Researcher: What is the target here, and what are the starting sequences?

Modeller: The target is an antitoxin SocA-like Panacea domain-containing protein from Bacteria; the sequence shown may be only one domain of it. The binder is an 89-residue helical miniprotein.

Target sequence: MLEKNLIRANEDIVTVSTIAKSMGWGAVSEQSFQRILYLVQVLYSFKHEGENIFSYYHFTVTTFGPYSDLIERSLVFLRSSLKLREEEGGLVLCSKKEIPLNQEKVEWLKTIMYMLGKYGEKRLFGFIVNDPSYENASQTNNIDGIDTSSPDSETLKVLKDFKIAFEQTLDDASAISDEKYIELYFEYVFSEIIK
Starting binder sequence: SKREEELERMKIFFRFLSKVFEKHGMKPFDQVRITAKVLPLYYNKLKKKGKSKYEIFEEIIKKILKIIAKGLKEGKSIEEIIEEIKKVI

Predicted structure:
Amino acid sequence: MLEKNLIRANEDIVTVSTIAKSMGWGAVSEQSFQRILYLVQVLYSFKHEGENIFSYYHFTVTTFGPYSDLIERSLVFLRSSLKLREEEGGLVLCSKKEIPLNQEKVEWLKTIMYMLGKYGEKRLFGFIVNDPSYENASQTNNIDGIDTSSPDSETLKVLKDFKIAFEQTLDDASAISDEKYIELYFEYVFSEIIK
Amino acid sequence: SKREEELERMKIFFRFLSKVFEKHGMKPFDQVRITAKVLPLYYNKLKKKGKSKYEIFEEIIKKILKIIAKGLKEGKSIEEIIEEIKKVI
């Protein structure tokens, strides 16, 4: 019987692969799975109250960006069970049809991946190393992990400040969604900071 | 729409500040933080001057950019820079 969190990671990774295929990305590198799921986790609590439903990932800082052992183990399992195969540039779904199981997770994964699709897989590393929670953990030599699931993480503090600035400036901000604030944040970071 | 025009004007404001940040080598997340704190100060000052959010008021933006540039050069915190902006504009 598989570990509970490994089953969860398998579902997330199959979902990411399915969305990537539908977006025309082709293969997704192992590091890109780590970076995508990092952003999925760290941004989750900006829109959603309550427990972070991706909180079972524990990311640490590495030379290749955020790393979760659970994601690596899931990628190994999915390759050995013939759900994913290696191609040039990464991993792709093997199977004829993969149906995402958890609709709440699917919607959030889609939201983040569609935003990242505007900028492409190869720009993920530059974005991630500038992410406030990642940079804070890197600078403080925090080997225990990056604070990515807390609503008080450095990333969420910055994003909340960003949202508040618009709310204090616009005549009526009530119709602006949290997804729109994340889109504006990505646009600013990708356009002005990491070009 | 009016809201879309406001959002576009705010993006242009962010681009003005980015030129100062490039000049002074500011860390990326500090750029986002200081920009977010300056945005409402600038636009509230425009409102007091009877200017619309669709106008760039160069005299105010120049004062803000000078204070940011000087504070960064002197190693001031984001909070210290914001307090100086409040005193001047």

Researcher: What does the site look like?

Modeller: It is mostly helical. The target offers a greasy strip, including Phe162, Ala165, Phe166, Leu170, Leu184 and Tyr188, edged by acids: Asp161, Asp171, Asp172, Glu187 and Glu192. The binder covers it with its first two helices. In the starting model, binder Leu7, Met10 and Phe14 on helix 1 and Val32 and Leu39 on helix 2 lie on the strip, while binder lysines and arginines face the acids. Nothing here was measured in a lab: the structures are computed, and each effect is called from a structure prediction model's own score for the interface.

Researcher: The first candidate carries R3M and E22Y on helix 1, with P40Y and N44A on helix 2. Would this set tighten or loosen the grip on the target?

Modeller: Loosen it, by a wide margin, in the prediction. The starting design stays the running best. There, Arg3 hydrogen-bonds to the backbone of target Asp172, Glu22 pairs with target Lys195, Pro40 lies on Ala165 and Gln168, and Asn44 only grazes Gln168. The variant has no reliable pose, so its new contacts are unknown. One likely cost is that an uncharged Tyr22 cannot form the salt bridge to Lys195.

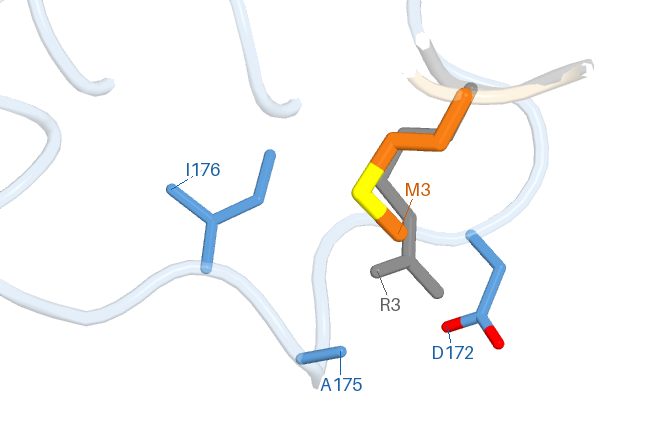
Close-up of R3M, with the old side chain gray, the new one orange and target residues Asp172, Ala175 and Ile176 blue. Throughout, dashed lines are the polar contacts of just the one model drawn; only those that persist from model to model count as bonds in the text.

Researcher: Next, E6L, R15K and E22N on helix 1, plus R33Y on helix 2. What happens to binding in that variant?

Modeller: It likely goes down, and far down; the running best is unchanged. Glu6 rests on target Leu170 but sits near Asp171, a like charge. Arg15 pairs with Glu192, Glu22 with Lys195, and Arg33 with Glu154. Three replacements remove a charge, so lost salt bridges may contribute, though R15K keeps its positive charge. The model cannot place this variant dependably.

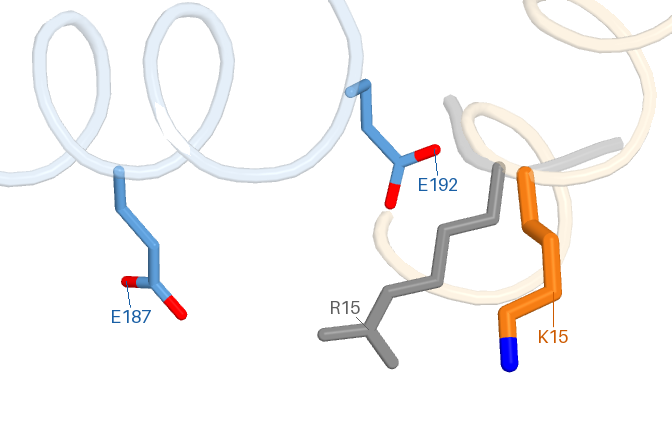
Close-up of R15K, laid onto the earlier design's pose, with target residues Glu187 and Glu192.

Researcher: A single replacement now: S52P, in the loop after helix 2. Does it make the binder stick better to the target?

Modeller: Yes, binding is predicted to improve by a large step, and S52P is carried forward. Neither Ser52 nor Pro52 steadily touches the target. Elsewhere, Glu6 gains a hydrogen bond to the backbone of Asp171, while Lys2 loses its salt bridge to that residue. Those mixed shifts don't explain the size of the gain. Proline is rigid, so it may steady the loop, but that is an inference.

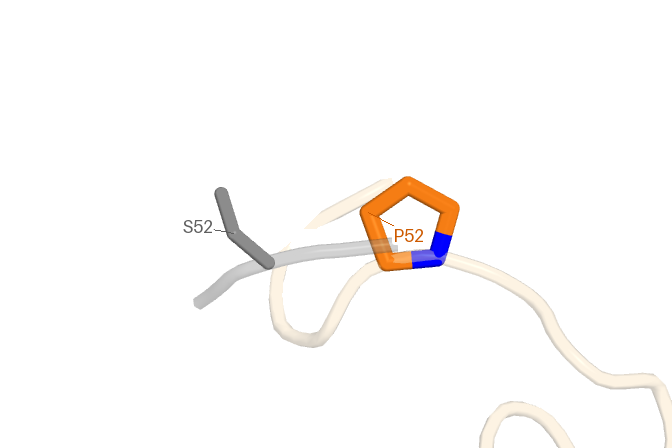
Close-up of S52P; no target residue is close enough to be drawn.

Researcher: On that new running best: E6D, K11D and F14W on helix 1, and L39I on helix 2. True or false: this variant would outperform the running best in binding the target.

Modeller: False; it is predicted to underperform badly, and S52P remains the running best. Lys11 pairs with target Glu187, so K11D probably swaps attraction for repulsion. Glu6 holds the Asp171 backbone, Phe14 covers Phe162 and Tyr188, and Leu39 touches Thr169. With no dependable pose for the variant, the blame can't be divided.

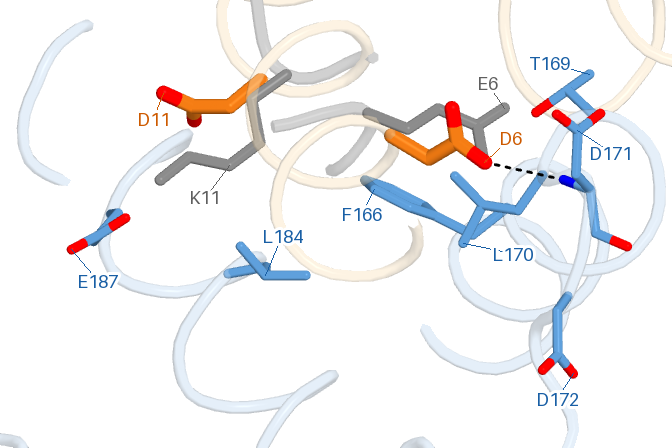
Close-up of E6D and K11D, with target residues Phe166, Thr169, Leu170, Asp171, Asp172, Leu184 and Glu187.

Researcher: Would R3L, L7D and F14L on helix 1, with L39R on helix 2, be a gain or a loss for binding to the target?

Modeller: A loss, and a large one, by the prediction; the running best holds. Leu7 lies on target Phe166, where a charged Asp7 is a poor match for a greasy ring. Arg3 has a salt bridge with Asp172 that Leu3 cannot make. Phe14 and Leu39 also touch the target in the running best, but the variant's own contacts can't be read with confidence.

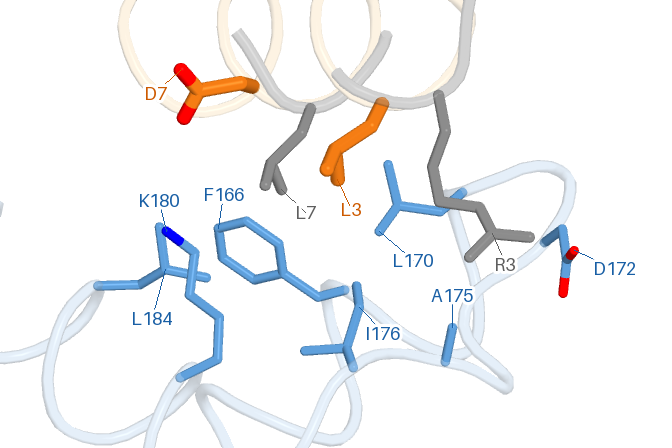
Close-up of L7D and R3L, laid onto the earlier design's pose, with target residues Phe166, Leu170, Asp172, Ala175, Ile176, Lys180 and Leu184.

Researcher: Then E6L on helix 1, M26L in the following loop, and V32K and L39I on helix 2. Does this set strengthen how the binder holds onto the target?

Modeller: No, binding is expected to get much weaker, so nothing is carried forward. Val32 sits against target Val158 and Tyr188, and a charged lysine probably suits that greasy spot poorly. E6L also gives up the hydrogen bond to the Asp171 backbone. Met26 has no steady contact to lose. The variant's pose is again too uncertain to interpret.

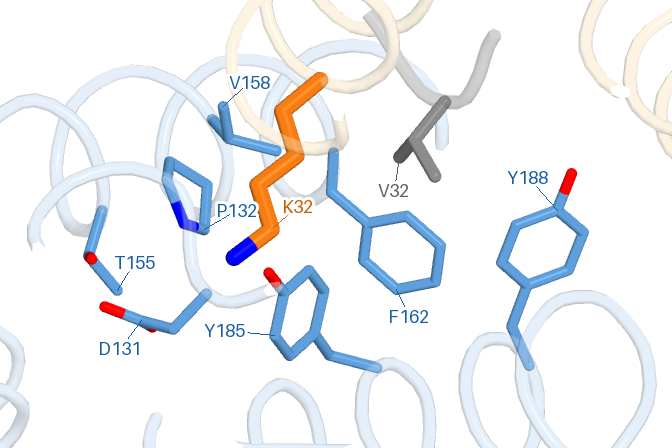
Close-up of V32K, laid onto the earlier design's pose, with target residues Asp131, Pro132, Thr155, Val158, Phe162, Tyr185 and Tyr188.

Researcher: Would R3Y and L7F on helix 1, together with V32A and L39I on helix 2, tighten or loosen the grip?

Modeller: Loosen it considerably, according to the model; the running best stays. V32A leaves a smaller side chain to cover Val158 and Tyr188, which may cost packing. R3Y removes the charge facing Asp172, and L7F puts a larger group against Phe166. No trustworthy pose shows which matters most.

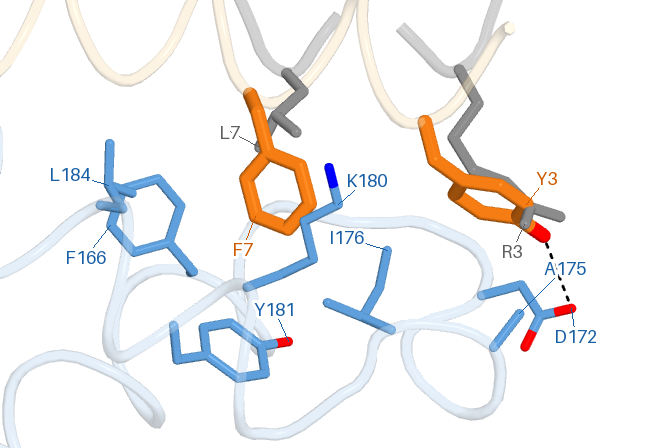
Close-up of L7F and R3Y, with target residues Phe166, Asp172, Ala175, Ile176, Lys180, Tyr181 and Leu184.

Researcher: What happens to binding with E6H alone, on helix 1?

Modeller: It likely goes down, far below the running best, which is kept. Here the effect belongs to one replacement. Glu6 touches Leu170 and hydrogen-bonds to the backbone of Asp171, despite the like charge nearby. Removing that negative charge does not rescue the design, so histidine's ring is perhaps a poor stand-in for glutamate's flexible chain. The variant has no clear pose to confirm it.

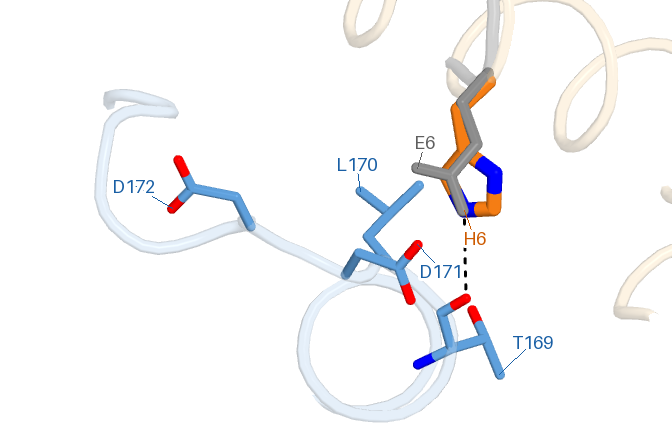
Close-up of E6H, with target residues Thr169, Leu170, Asp171 and Asp172.

Researcher: The next candidate combines M10I and R15K on helix 1 with A36N and L39M on helix 2. Does it make the binder stick better?

Modeller: Yes, it is predicted to improve binding, and all four replacements join the running best. Asn36 gains a hydrogen bond to the backbone of target Val158, and Met39 reaches Ala165 and Phe166 as well as Thr169. Against that, Ile10 touches fewer residues than Met10, and Lys15 stays on Glu192 without the salt bridge. The helix 2 contacts plausibly outweigh those losses, but no variant separates the four.

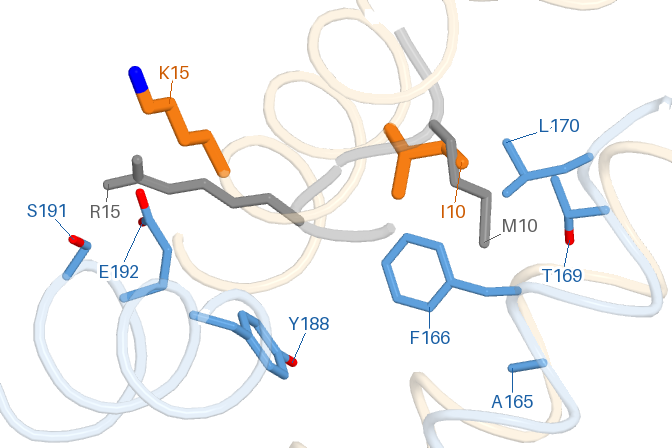
Close-up of M10I and R15K, with target residues Ala165, Phe166, Thr169, Leu170, Tyr188, Ser191 and Glu192.

Researcher: Now I10W on helix 1, N36L and M39R on helix 2, and K53H in the loop after it. True or false: this variant would outperform the running best.

Modeller: False; the model has it underperforming by a wide margin, and the running best stands. M39R sets a charge where Met39 covers Ala165, Phe166 and Thr169, a likely mismatch. N36L cannot keep the side-chain hydrogen bond to Val158's backbone, and Lys53 had paired with Asp171. The variant's pose is unreliable, so the shares stay unknown.

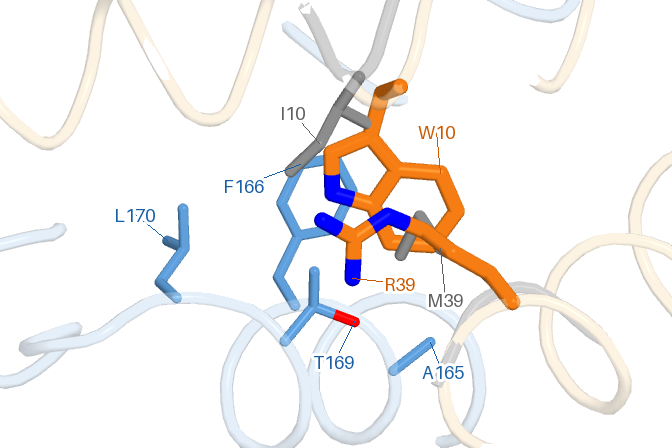
Close-up of I10W and M39R, laid onto the earlier design's pose, with target residues Ala165, Phe166, Thr169 and Leu170.

Researcher: Would E6Q alone be a gain or a loss for binding?

Modeller: Neither one; it is predicted to roughly tie, so Glu6 is retained. Gln6 hydrogen-bonds to Asp171 and sheds the like charge, but loses the contact with Leu170 and the bond to Asp171's backbone. These changes may simply offset each other.

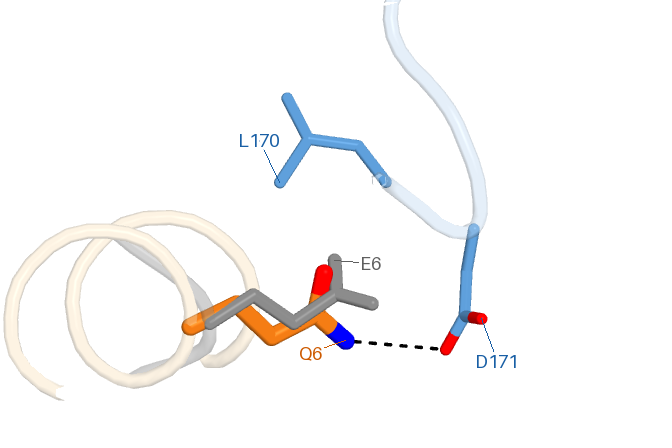
Close-up of E6Q, with target residues Leu170 and Asp171.

Researcher: Does a set of K2R, E6F and F14W on helix 1, with N44T on helix 2, strengthen how the binder holds on?

Modeller: No, binding is predicted to get weaker, and the running best is unchanged. Trp14 keeps Phe14's contacts with Phe162, Phe166 and Tyr188. Arg2, though still positive, loses Lys2's salt bridge to Asp171, and Phe6 gains Thr169 but gives up the backbone hydrogen bond. Those lost polar contacts may explain the drop.

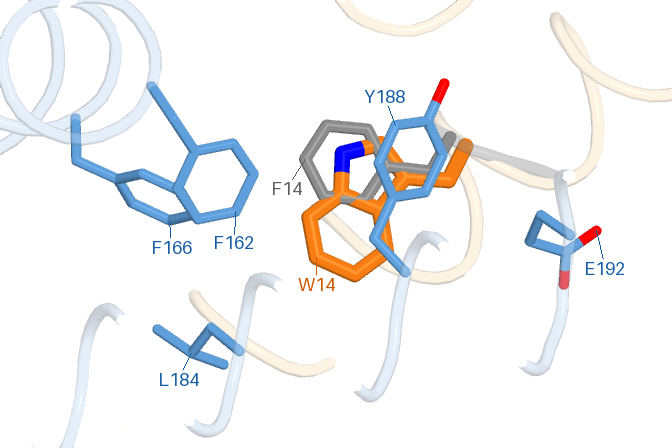
Close-up of F14W, with target residues Phe162, Phe166, Leu184, Tyr188 and Glu192.

Researcher: Would I10M and F14L on helix 1, with P28L and R33F on helix 2, tighten or loosen the grip?

Modeller: Loosen it, by a lot, in the prediction; the running best stays put. Phe14 covers three aromatic residues, and leucine has no ring to offer them. Pro28 touches target Asn130, and Arg33 lies on Val158. Met10 was present in an earlier running best, so it is a less obvious suspect. The missing confident pose leaves this open.

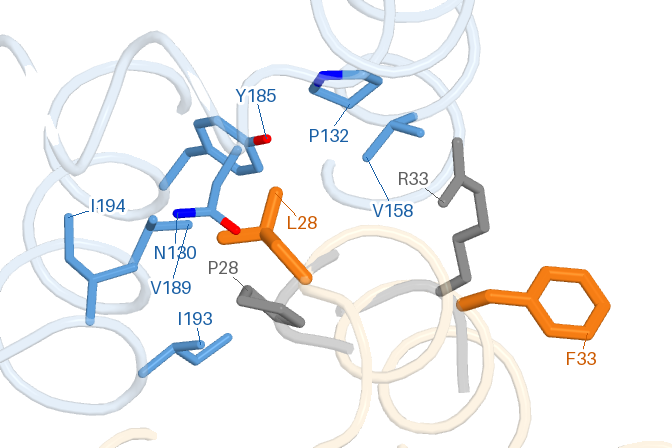
Close-up of P28L and R33F, with target residues Asn130, Pro132, Val158, Tyr185, Val189, Ile193 and Ile194.

Researcher: What happens to binding with K15E on helix 1, K27Y in the next loop, K37Y on helix 2 and K53E in the loop after it?

Modeller: It likely goes down, so the running best is kept. Glu15 now faces target Glu192, like against like, which probably hurts. Glu53 loses Lys53's salt bridge to Asp171, though binder Lys47 picks one up. Lys27 and Lys37 had only marginal contacts, and their tyrosines hold none steadily.

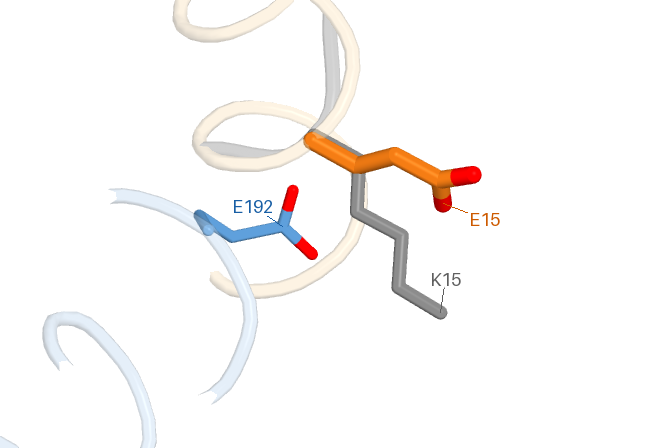
Close-up of K15E, with target residue Glu192.

Researcher: Next are R3L and F21Y on helix 1, F57R on helix 3 and I82V on helix 4. Does this make the binder stick better?

Modeller: Yes, improved binding is predicted, and all four are carried forward. Leu3 gives up the polar links to Asp172 but lies on Leu170 as well as Ile176, a greasy match that may help. Tyr21 just reaches Tyr188, while positions 57 and 82 have no steady target contact before or after. The credit can't be assigned to any one of them.

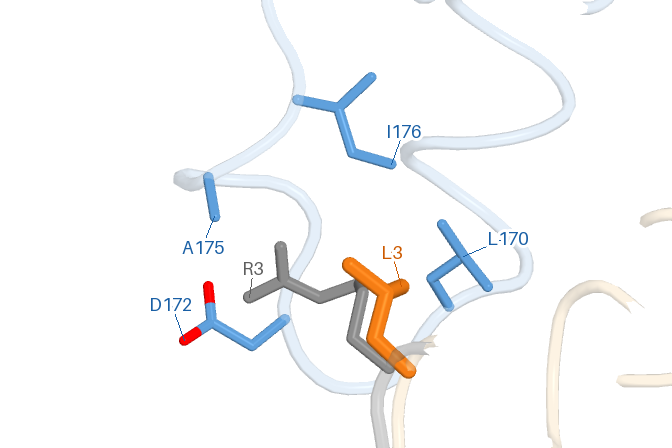
Close-up of R3L, with target residues Leu170, Asp172, Ala175 and Ile176.

Researcher: True or false: K11Y alone, on helix 1, would outperform the running best.

Modeller: False; the two are predicted to come out about level, so Lys11 stays. Tyr11 loses the salt bridge to Glu187 but hydrogen-bonds to the backbone of Leu184 and touches Leu184, Glu187 and Tyr188. Broader contact may compensate for the lost charge pair.

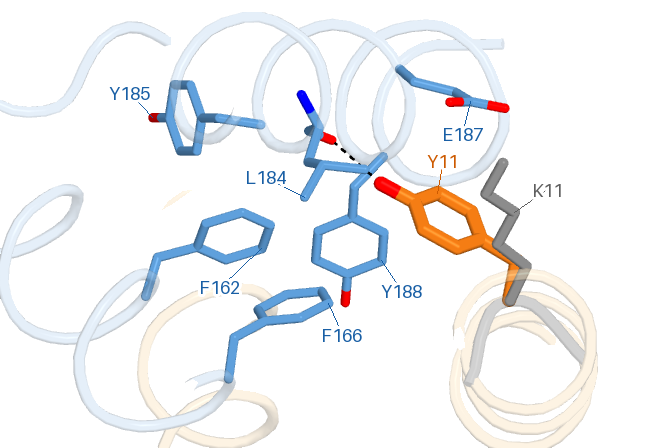
Close-up of K11Y, with target residues Phe162, Phe166, Leu184, Tyr185, Glu187 and Tyr188.

Researcher: Would K2M and L3F on helix 1, with F29L and Y43H on helix 2, be a gain or a loss?

Modeller: A loss, by the prediction, and the running best is kept. Met2 cannot make Lys2's salt bridge to Asp171. Phe3 loses Leu170, and Leu29 no longer reaches Tyr185 or Val189, while His43 still touches Thr169. The missing charge pair and reduced packing may both contribute.

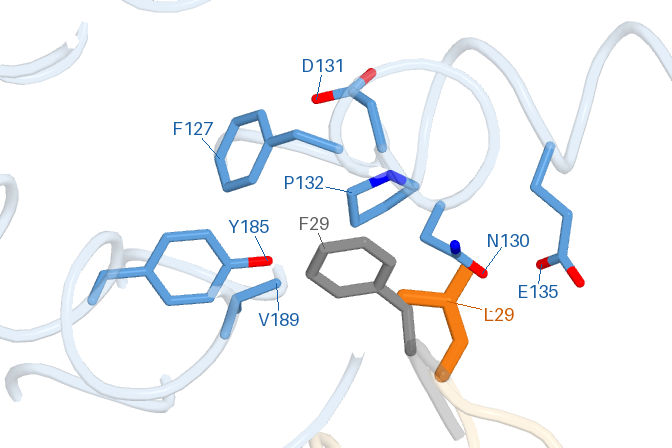
Close-up of F29L, with target residues Phe127, Asn130, Asp131, Pro132, Glu135, Tyr185 and Val189.

Researcher: Which design stands at the end?

Modeller: The one carrying S52P, then M10I, R15K, A36N and L39M, then R3L, F21Y, F57R and I82V. It is predicted to bind far better than the starting design; whether it binds at all is untested.

Final binder sequence: SKLEEELERIKIFFKFLSKVYEKHGMKPFDQVRITNKVMPLYYNKLKKKGKPKYEIREEIIKKILKIIAKGLKEGKSIEEIVEEIKKVI

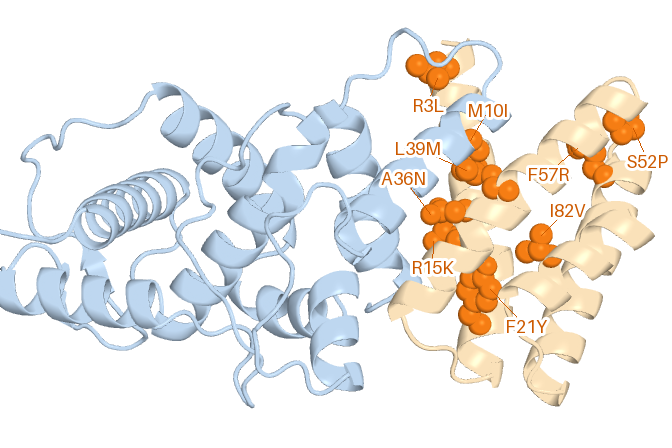
The whole final complex, with the target pale blue, the binder pale orange and the side chains that differ from the start shown as orange spheres.

Researcher: So what does this target want from a binder?

Modeller: The predictions favor a greasy face along helix 1: Leu3, Leu7, Ile10 and Phe14 against Ile176, Leu170, Phe166 and Phe162. Helix 2 adds Phe29, Val32 and Met39, with Asn36 bonding to the Val158 backbone. Charged replacements at 7, 32 and 39 appeared only in sets that fell far, so avoiding them is sensible but not proven.

Around that face, positive side chains suit the acids: Lys2 toward Asp171, Lys11 toward Glu187, Lys15 toward Glu192. Lys11 is not essential, since tyrosine ties there. Glu22 is the reverse case, facing target Lys195.

Position 6 gives the clearest evidence: glutamate and glutamine are level, and histidine alone is far worse. S52P is the other clear lesson: a replacement away from the interface can carry a large predicted gain that contacts don't explain. The remaining lessons come from grouped replacements, so they are best treated as leads to test one at a time.